Designing a minibinder against a Schlafen AlbA-2 domain

An arginine stands on a helix of our target, a Schlafen AlbA-2 domain-containing protein. Around it lie a few hydrophobic, polar and charged side chains, and next door runs a loop carrying a lysine, a proline and two isoleucines.

Here is the target: MDQKQLLEIIEEGESEGAEFKKSTAQLEKGLRAICAFLNHKGGAVYFGIDNKTLVGQQVSDPTLRSISQKVRQKIKPEITPEITVHGDGREKIIKVAGF

And here is the 85-residue minibinder we start from: MRFWYLEIDGVPMLPLPPGVSEEVAEEFRRREAELFRRALAARTPEERRRAMRELAELYERIFGPADEEAIAAFLRAIRDLLERD

Structure prediction before any mutation:
Amino acid sequence: MDQKQLLEIIEEGESEGAEFKKSTAQLEKGLRAICAFLNHKGGAVYFGIDNKTLVGQQVSDPTLRSISQKVRQKIKPEITPEITVHGDGREKIIKVAGF
Amino acid sequence: MRFWYLEIDGVPMLPLPPGVSEEVAEEFRRREAELFRRALAARTPEERRRAMRELAELYERIFGPADEEAIAAFLRAIRDLLERD
Repeated sequence: MDQKQLLEIIEEGESEGAEFKKSTAQLEKGLRAICAFLNHKGGAVYFGIDNKTLVGQQVSDPTLRSISQKVRQKIKPEITPEITVHGDGREKIIKVAGF
Repeated sequence: MRFWYLEIDGVPMLPLPPGVSEEVAEEFRRREAELFRRALAARTPEERRRAMRELAELYERIFGPADEEAIAAFLRAIRDLLERD
């Protein structure tokens, strides 16, 4: 996903298929959204977006593994999420989908 | 085919659909908690079934009829939890 596509998603706002969180500190609330998407029409949670603003967040392998582990532990039956990083520089975001 | 729910500290939780406002979610959670308490405090299976039926109606209003199978699966998980205690 390129930067133009990311900005278009942010401009459209949260929807039945998109949930925005400021950072992975809100992972538990993100898990609620992921589970709802699984039971509905699918979607993705984006970490690094605050009030329609691309604020970015730090990305590291431990962070990505922690997201994967919590999704697998707390959503039943177990799923393996697709976790991708988008953007560049200071404005990276983490997209979590599994659907 | 499959139905998913969250398990937080061993307690099943069915998240609301995306896009539900915070005001609507708060009212829904208050009613949900009341019905859970009635189901937990039920002295007969009939009282528990009645509380669970009202809970199903609450979920059906927020999710709509297209999610009926998912709601039923979640309510079975809740019933099984209540029967273990």

Every structure and binding effect we discuss is computed, and none is measured. A script chooses the substitutions, and each variant is built on, and compared with, the best design so far, which I call the working design.

1. We begin with R2Y+P15I, and the computed result is weaker binding. Both positions sit in binder loops, where an arginine becomes aromatic and a rigid proline becomes a branched hydrophobic residue. Neither the starting design nor this variant can be placed reliably on the target, so contacts cannot explain the difference. We keep the starting design.

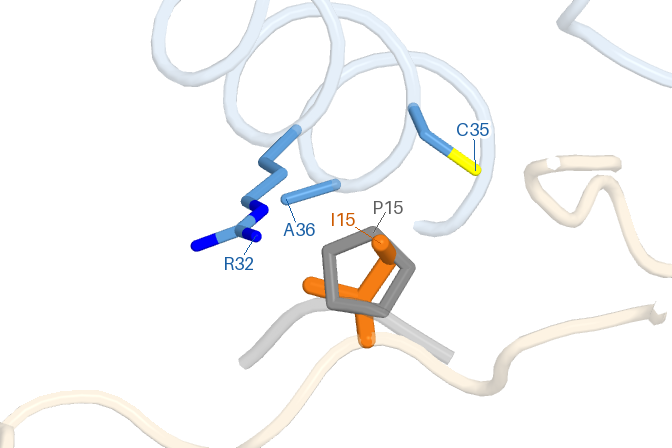
P15I is shown with target R32, C35 and A36, with the old side chain gray, the new one orange and the target's residues blue. Here and below, any dashes link polar atoms that lie close in one sampled model; some don't hold up in repeat predictions, and the text doesn't count them.

2. With P15G+P17N, the binder is predicted to be about on par with the working design. Replacing two prolines should give this binder loop more freedom, but the model still finds no definite way for the proteins to meet. Neither substitution is kept.

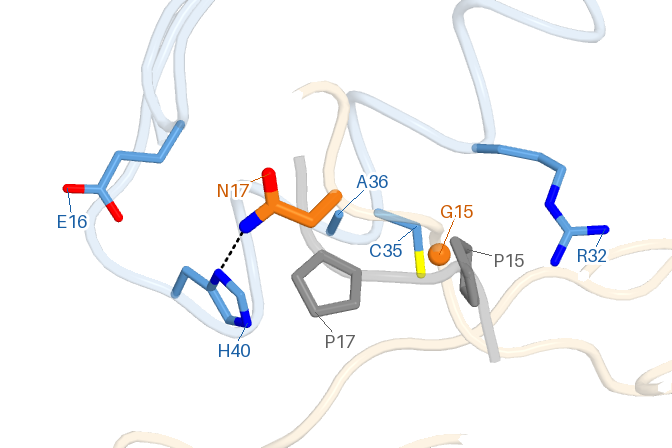
P15G+P17N is shown with target E16, R32, C35, A36 and H40.

3. The modelled effect of M13E+P18A is engagement comparable to the working design's. We do now have contacts to look at: the new glutamate, on the binder's second strand, forms a salt bridge with target R32, the arginine we opened on. Binder A18, in a loop, makes no lasting contact. The charge pairing is chemically sensible, yet the two substitutions together bring no net gain, and we stay with the starting design.

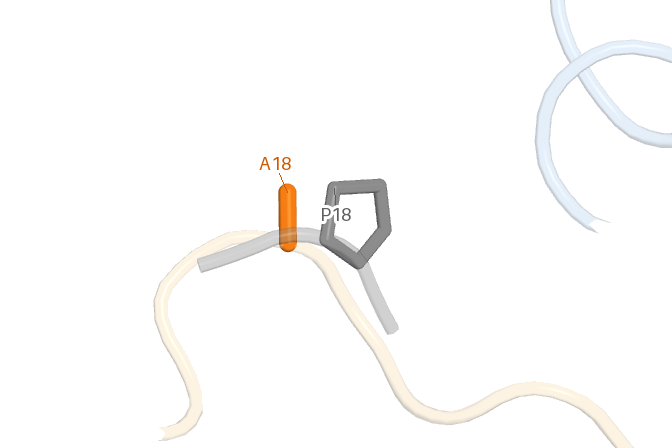
P18A is shown with the old binder laid onto the new pose and no target residue near enough to draw.

4. Following F3M+A70L, predicted binding is enhanced. Where the working design has no reliable placement, this variant settles onto the target. Binder L70, on the third helix, rests against target N39, while binder M3, in a loop, only grazes target N39, K76 and P77. Leucine's longer reach may help, but we cannot divide the credit between the two substitutions. Both go into the working design.

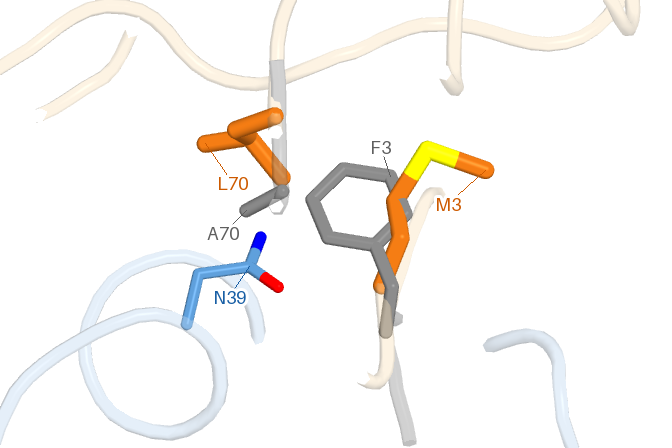
F3M+A70L is shown with target N39.

5. For L6V+D67S, we compute much weaker binding. In the working design, L6 on the binder's first strand nestles among target L31, R32, C35, K74 and I75, and binder D67, in a loop, hydrogen-bonds to target H40. The variant has no dependable placement. Valine may be too short to fill that pocket, and serine may not reach the histidine, though either loss could dominate. We discard both.

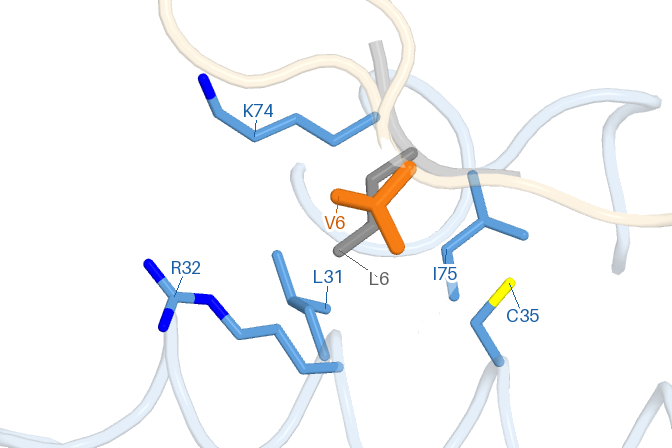
L6V is shown with target L31, R32, C35, K74 and I75.

6. With E7K+L70M, the binder is expected to hold more loosely than the working design. Binder E7, on the first strand, makes a backbone-to-backbone hydrogen bond with target K74 and lies against target K76, while binder L70 meets target N39. After the substitutions, the binding arrangement becomes uncertain. A lysine beside two target lysines is plausibly repelled, although the methionine may contribute too. The working design stands.

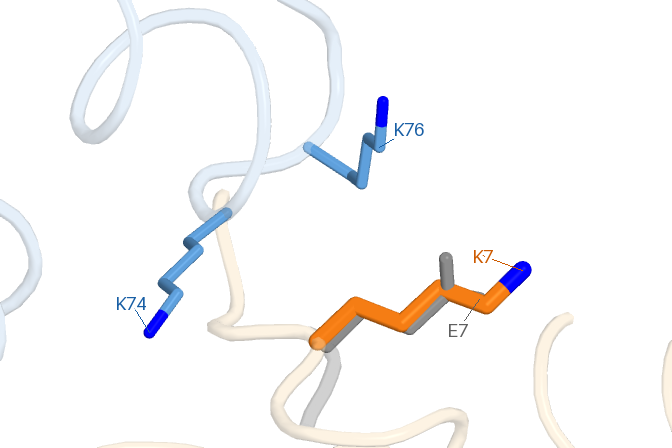
E7K is shown with target K74 and K76.

7. The modelled effect of M13E is greatly improved engagement. The binder's methionine already lies against target R32; glutamate keeps that packing and adds a salt bridge, which probably explains the gain. Elsewhere, binder I8 picks up target E28, and binder R29 comes against target R32 despite their like charges. Binder P15 loses target R32, and binder D67 loses its bond to target H40. Remember that M13E brings no gain in variant 3, alongside P18A and without F3M+A70L, so its value seems to depend on context. We carry it forward.

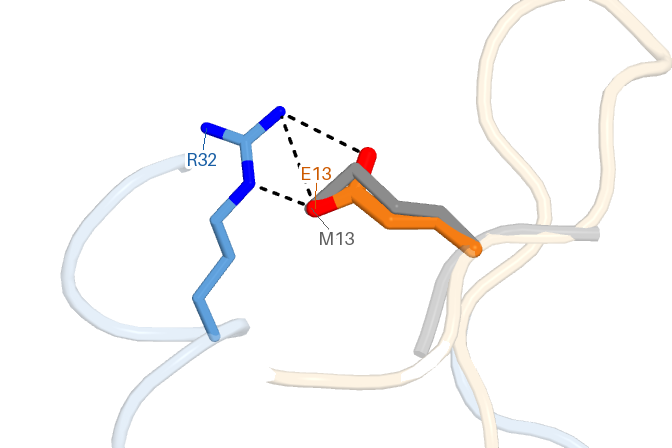
M13E is shown with target R32.

8. Following I8Y+P15V, predicted binding is reduced. On the binder's first strand, position 8 trades its contact with target E28 for one with K74. Binder V15 keeps the proline's contacts with target C35 and A36 and adds a backbone hydrogen bond to target N39. Other contacts appear too, but binder L6 loses target K74 and I75, and binder E13 no longer packs against target R32. Those central losses may outweigh the additions, and we leave this pair behind.

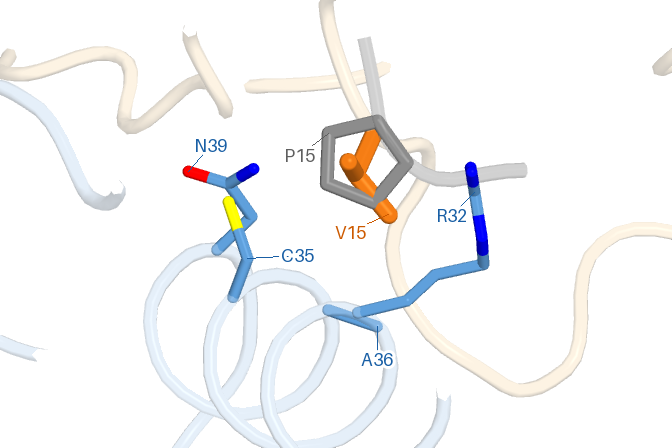
P15V is shown with target R32, C35, A36 and N39.

9. For W4Y+A39L, the computation gives weaker binding. Binder W4, in a loop, spreads across target L38, I75, P77 and I79, with a backbone hydrogen bond to target N39. Tyrosine keeps all of this except I75, which binder L6 also loses, and binder I8 parts from target E28. Position 39, on the binder's first helix, has no stable target contact before or after. The smaller, more polar ring may cover this hydrophobic patch less well. Neither substitution stays.

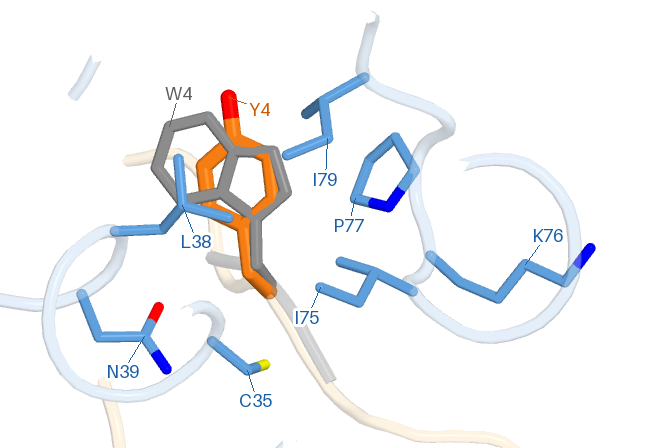
W4Y is shown with target residues including L38, N39, I75, P77 and I79.

10. With L6Q+L70F, the binder is predicted to be far looser than the working design. We give up the leucine in the pocket around target L31, C35 and I75, along with the leucine against target N39, and the model can no longer place the binder with confidence. A polar amide probably suits that pocket poorly, though the bulkier phenylalanine could also interfere. We keep both leucines.

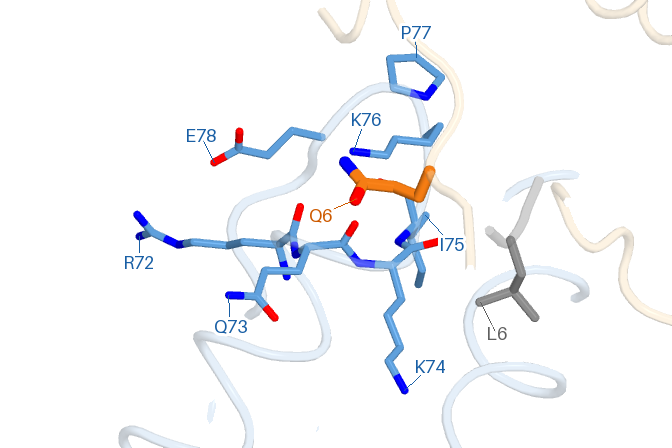
L6Q is shown with the variant laid onto the earlier design's pose, beside target residues R72 through E78.

11. The modelled effect of E7A is sharply reduced engagement. Alanine retains both the backbone hydrogen bond to target K74 and the contact with target K76, so its own contacts do not explain the drop. Nearby, binder L6 loses target K74, and binder R29 stops packing against target R32. My inference is that a negative charge beside the two target lysines helps even without a defined salt bridge, which would also fit E7K. The glutamate stays.

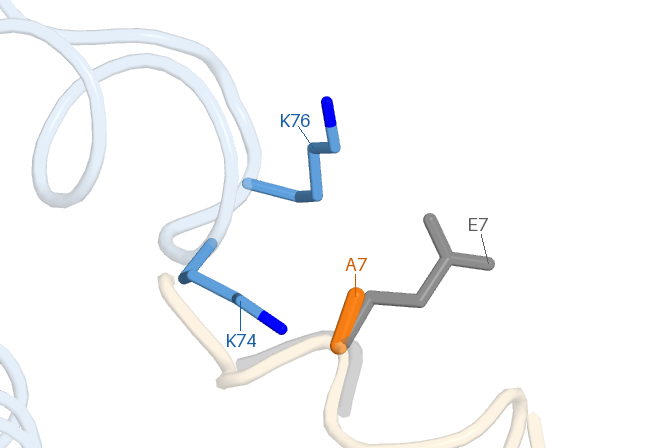
E7A is shown with target K74 and K76.

12. Following W4F+E32A, predicted binding falls steeply. Phenylalanine touches the same target residues as tryptophan and preserves the backbone hydrogen bond, while position 32, on the binder's first helix, makes no persistent contact in either form. The losses lie elsewhere: binder L6, P15 and L70 part from target I75, A36 and N39, respectively. Perhaps the binder seats differently, but either substitution could be responsible. We take neither.

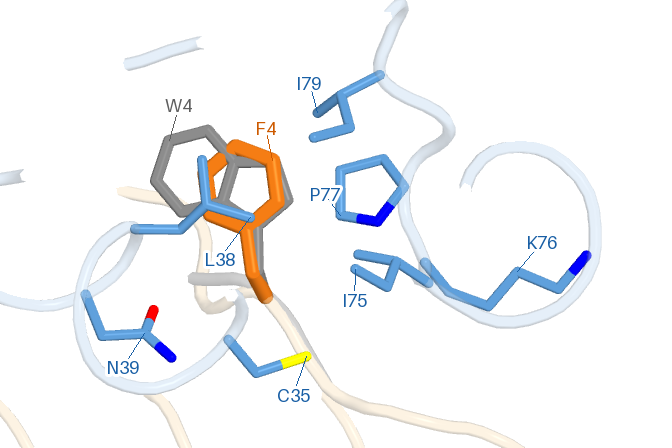
W4F is shown with target residues including L38, N39, I75, P77 and I79.

13. For M3S+I8R, we compute much weaker binding. Serine at binder position 3 skims the target just as methionine does. Arginine at position 8 turns the isoleucine's packing against target E28 into a salt bridge, but it also brings positive charge close to target R32. Meanwhile, binder E22 loses its salt bridge with target K29, and binder R29 leaves target R32. The new ion pair may cost more than it earns, and the working design is unchanged.

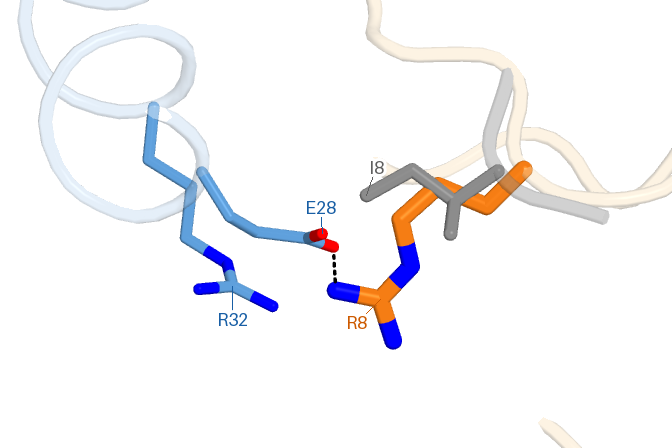
I8R is shown with target E28 and R32.

14. With W4F+A72P, the binder is expected to be looser than the working design. Phenylalanine again keeps the tryptophan's partners, though binder R29 stops resting on target R32. Binder position 72 has no regular target contact either way, but proline could distort the third helix. Every replacement of W4 so far accompanies a setback, which suggests the larger ring matters, although none is tested alone. We set this pair aside.

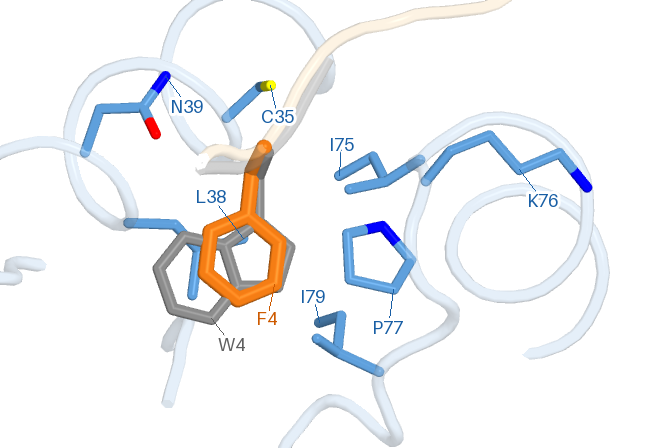
W4F is shown with target C35, L38, N39, I75, K76, P77 and I79.

15. E26N leaves modelled engagement comparable to the working design's. This position lies on the binder's first helix, and neither glutamate nor asparagine holds a contact with the target, which fits the lack of effect. We do not adopt this variant.

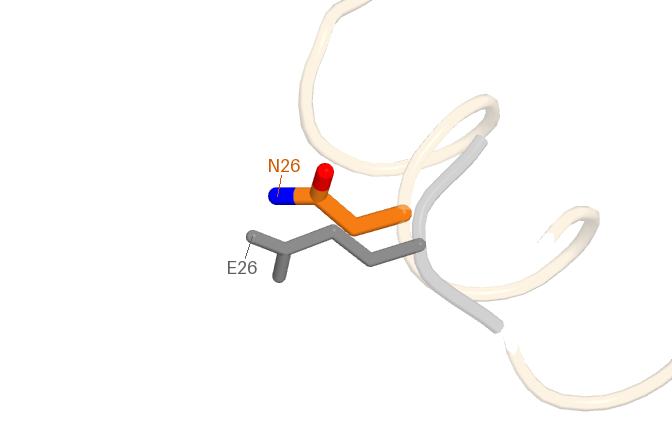
E26N is shown with no target residue close enough to draw.

16. Following E26N+E32Q, predicted binding is enhanced. Two acids on the binder's first helix become neutral amides, and neither position touches the target consistently before or after. The only contact change is that binder L6 loses target K74, so the contacts do not explain the gain. Since E26N alone makes little difference, E32Q appears to matter, by itself or in combination. Both enter the working design.

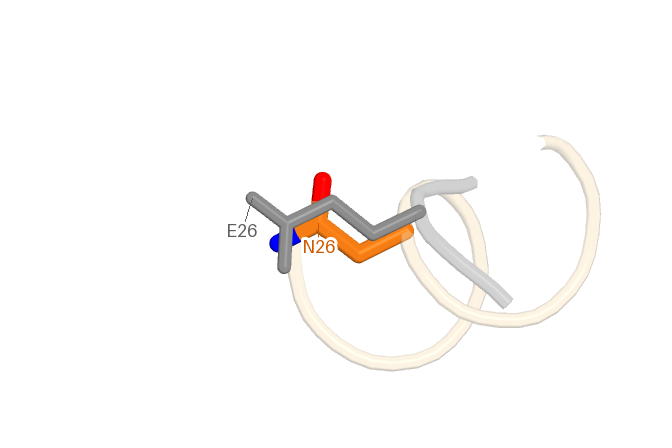
E26N is shown, again with no target residue in drawing range.

17. For W4D+E13Q, the computed result is much weaker binding. Aspartate at binder position 4 abandons the tryptophan's hydrophobic patch and merely brushes target N39. Binder Q13 lies against target R32, C35 and A36 and makes a backbone hydrogen bond to N39, but the salt bridge is gone. The whole binder shifts, with its Y5 losing the backbone pairing with target K76 and its L6 losing target L31. We have probably removed two anchors at once, and we keep neither substitution.

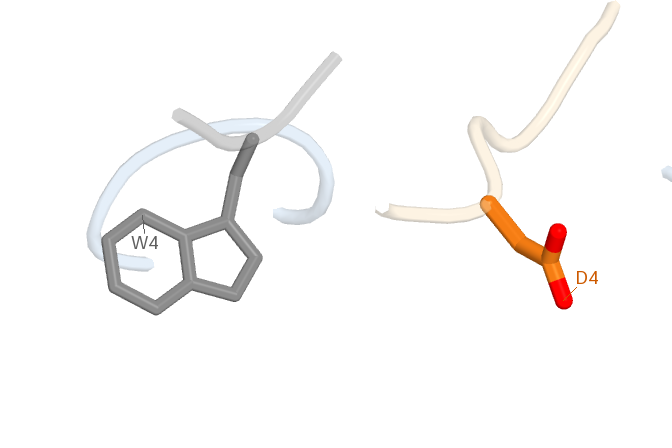
W4D is shown with the old binder laid onto the new pose and no target residue near enough to draw.

The best design overall is variant 16, carrying F3M+M13E+E26N+E32Q+A70L. It is predicted to bind far better than the starting design, and its interface is modelled with confidence.

Here is its sequence: MRMWYLEIDGVPELPLPPGVSEEVANEFRRRQAELFRRALAARTPEERRRAMRELAELYERIFGPADEELIAAFLRAIRDLLERD

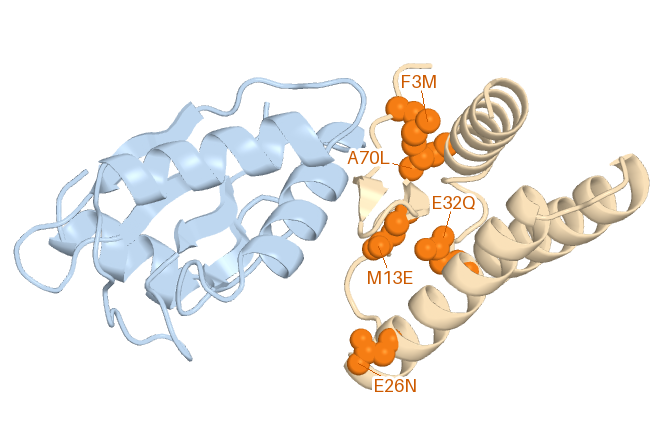
The whole final complex is shown with the target pale blue, the binder pale orange and the side chains that differ from the start as orange spheres.

So what does this target want from a binder? The predictions favor a short stretch that pairs with its backbone, binder Y5 with target K76 and binder E7 with target K74, and presents two hydrophobic anchors. One is tryptophan at position 4, over target L38, I75, P77 and I79. The other is leucine at position 6, among target L31, R32, C35 and I75.

Around those anchors, they favor acids facing the target's basic residues. The clearest cases, each isolated by a single substitution, are binder E13 against target R32 and binder E7 beside target K74 and K76. Binder E22 adds a salt bridge with target K29. Nonpolar side chains complete the rim: binder I8 on target E28, binder P15 on target R32, C35 and A36, and binder L70 on target N39. Away from the contacts, neutral amides at binder positions 26 and 32 are favored together.

As for what to avoid, most of the evidence comes from paired substitutions, so hold it with some caution. The predictions go against smaller or charged residues at binder position 4, shorter or polar ones at 6, losing the acid at 7 or 13, and an aromatic or positive side chain at 8, even when it makes a new contact of its own.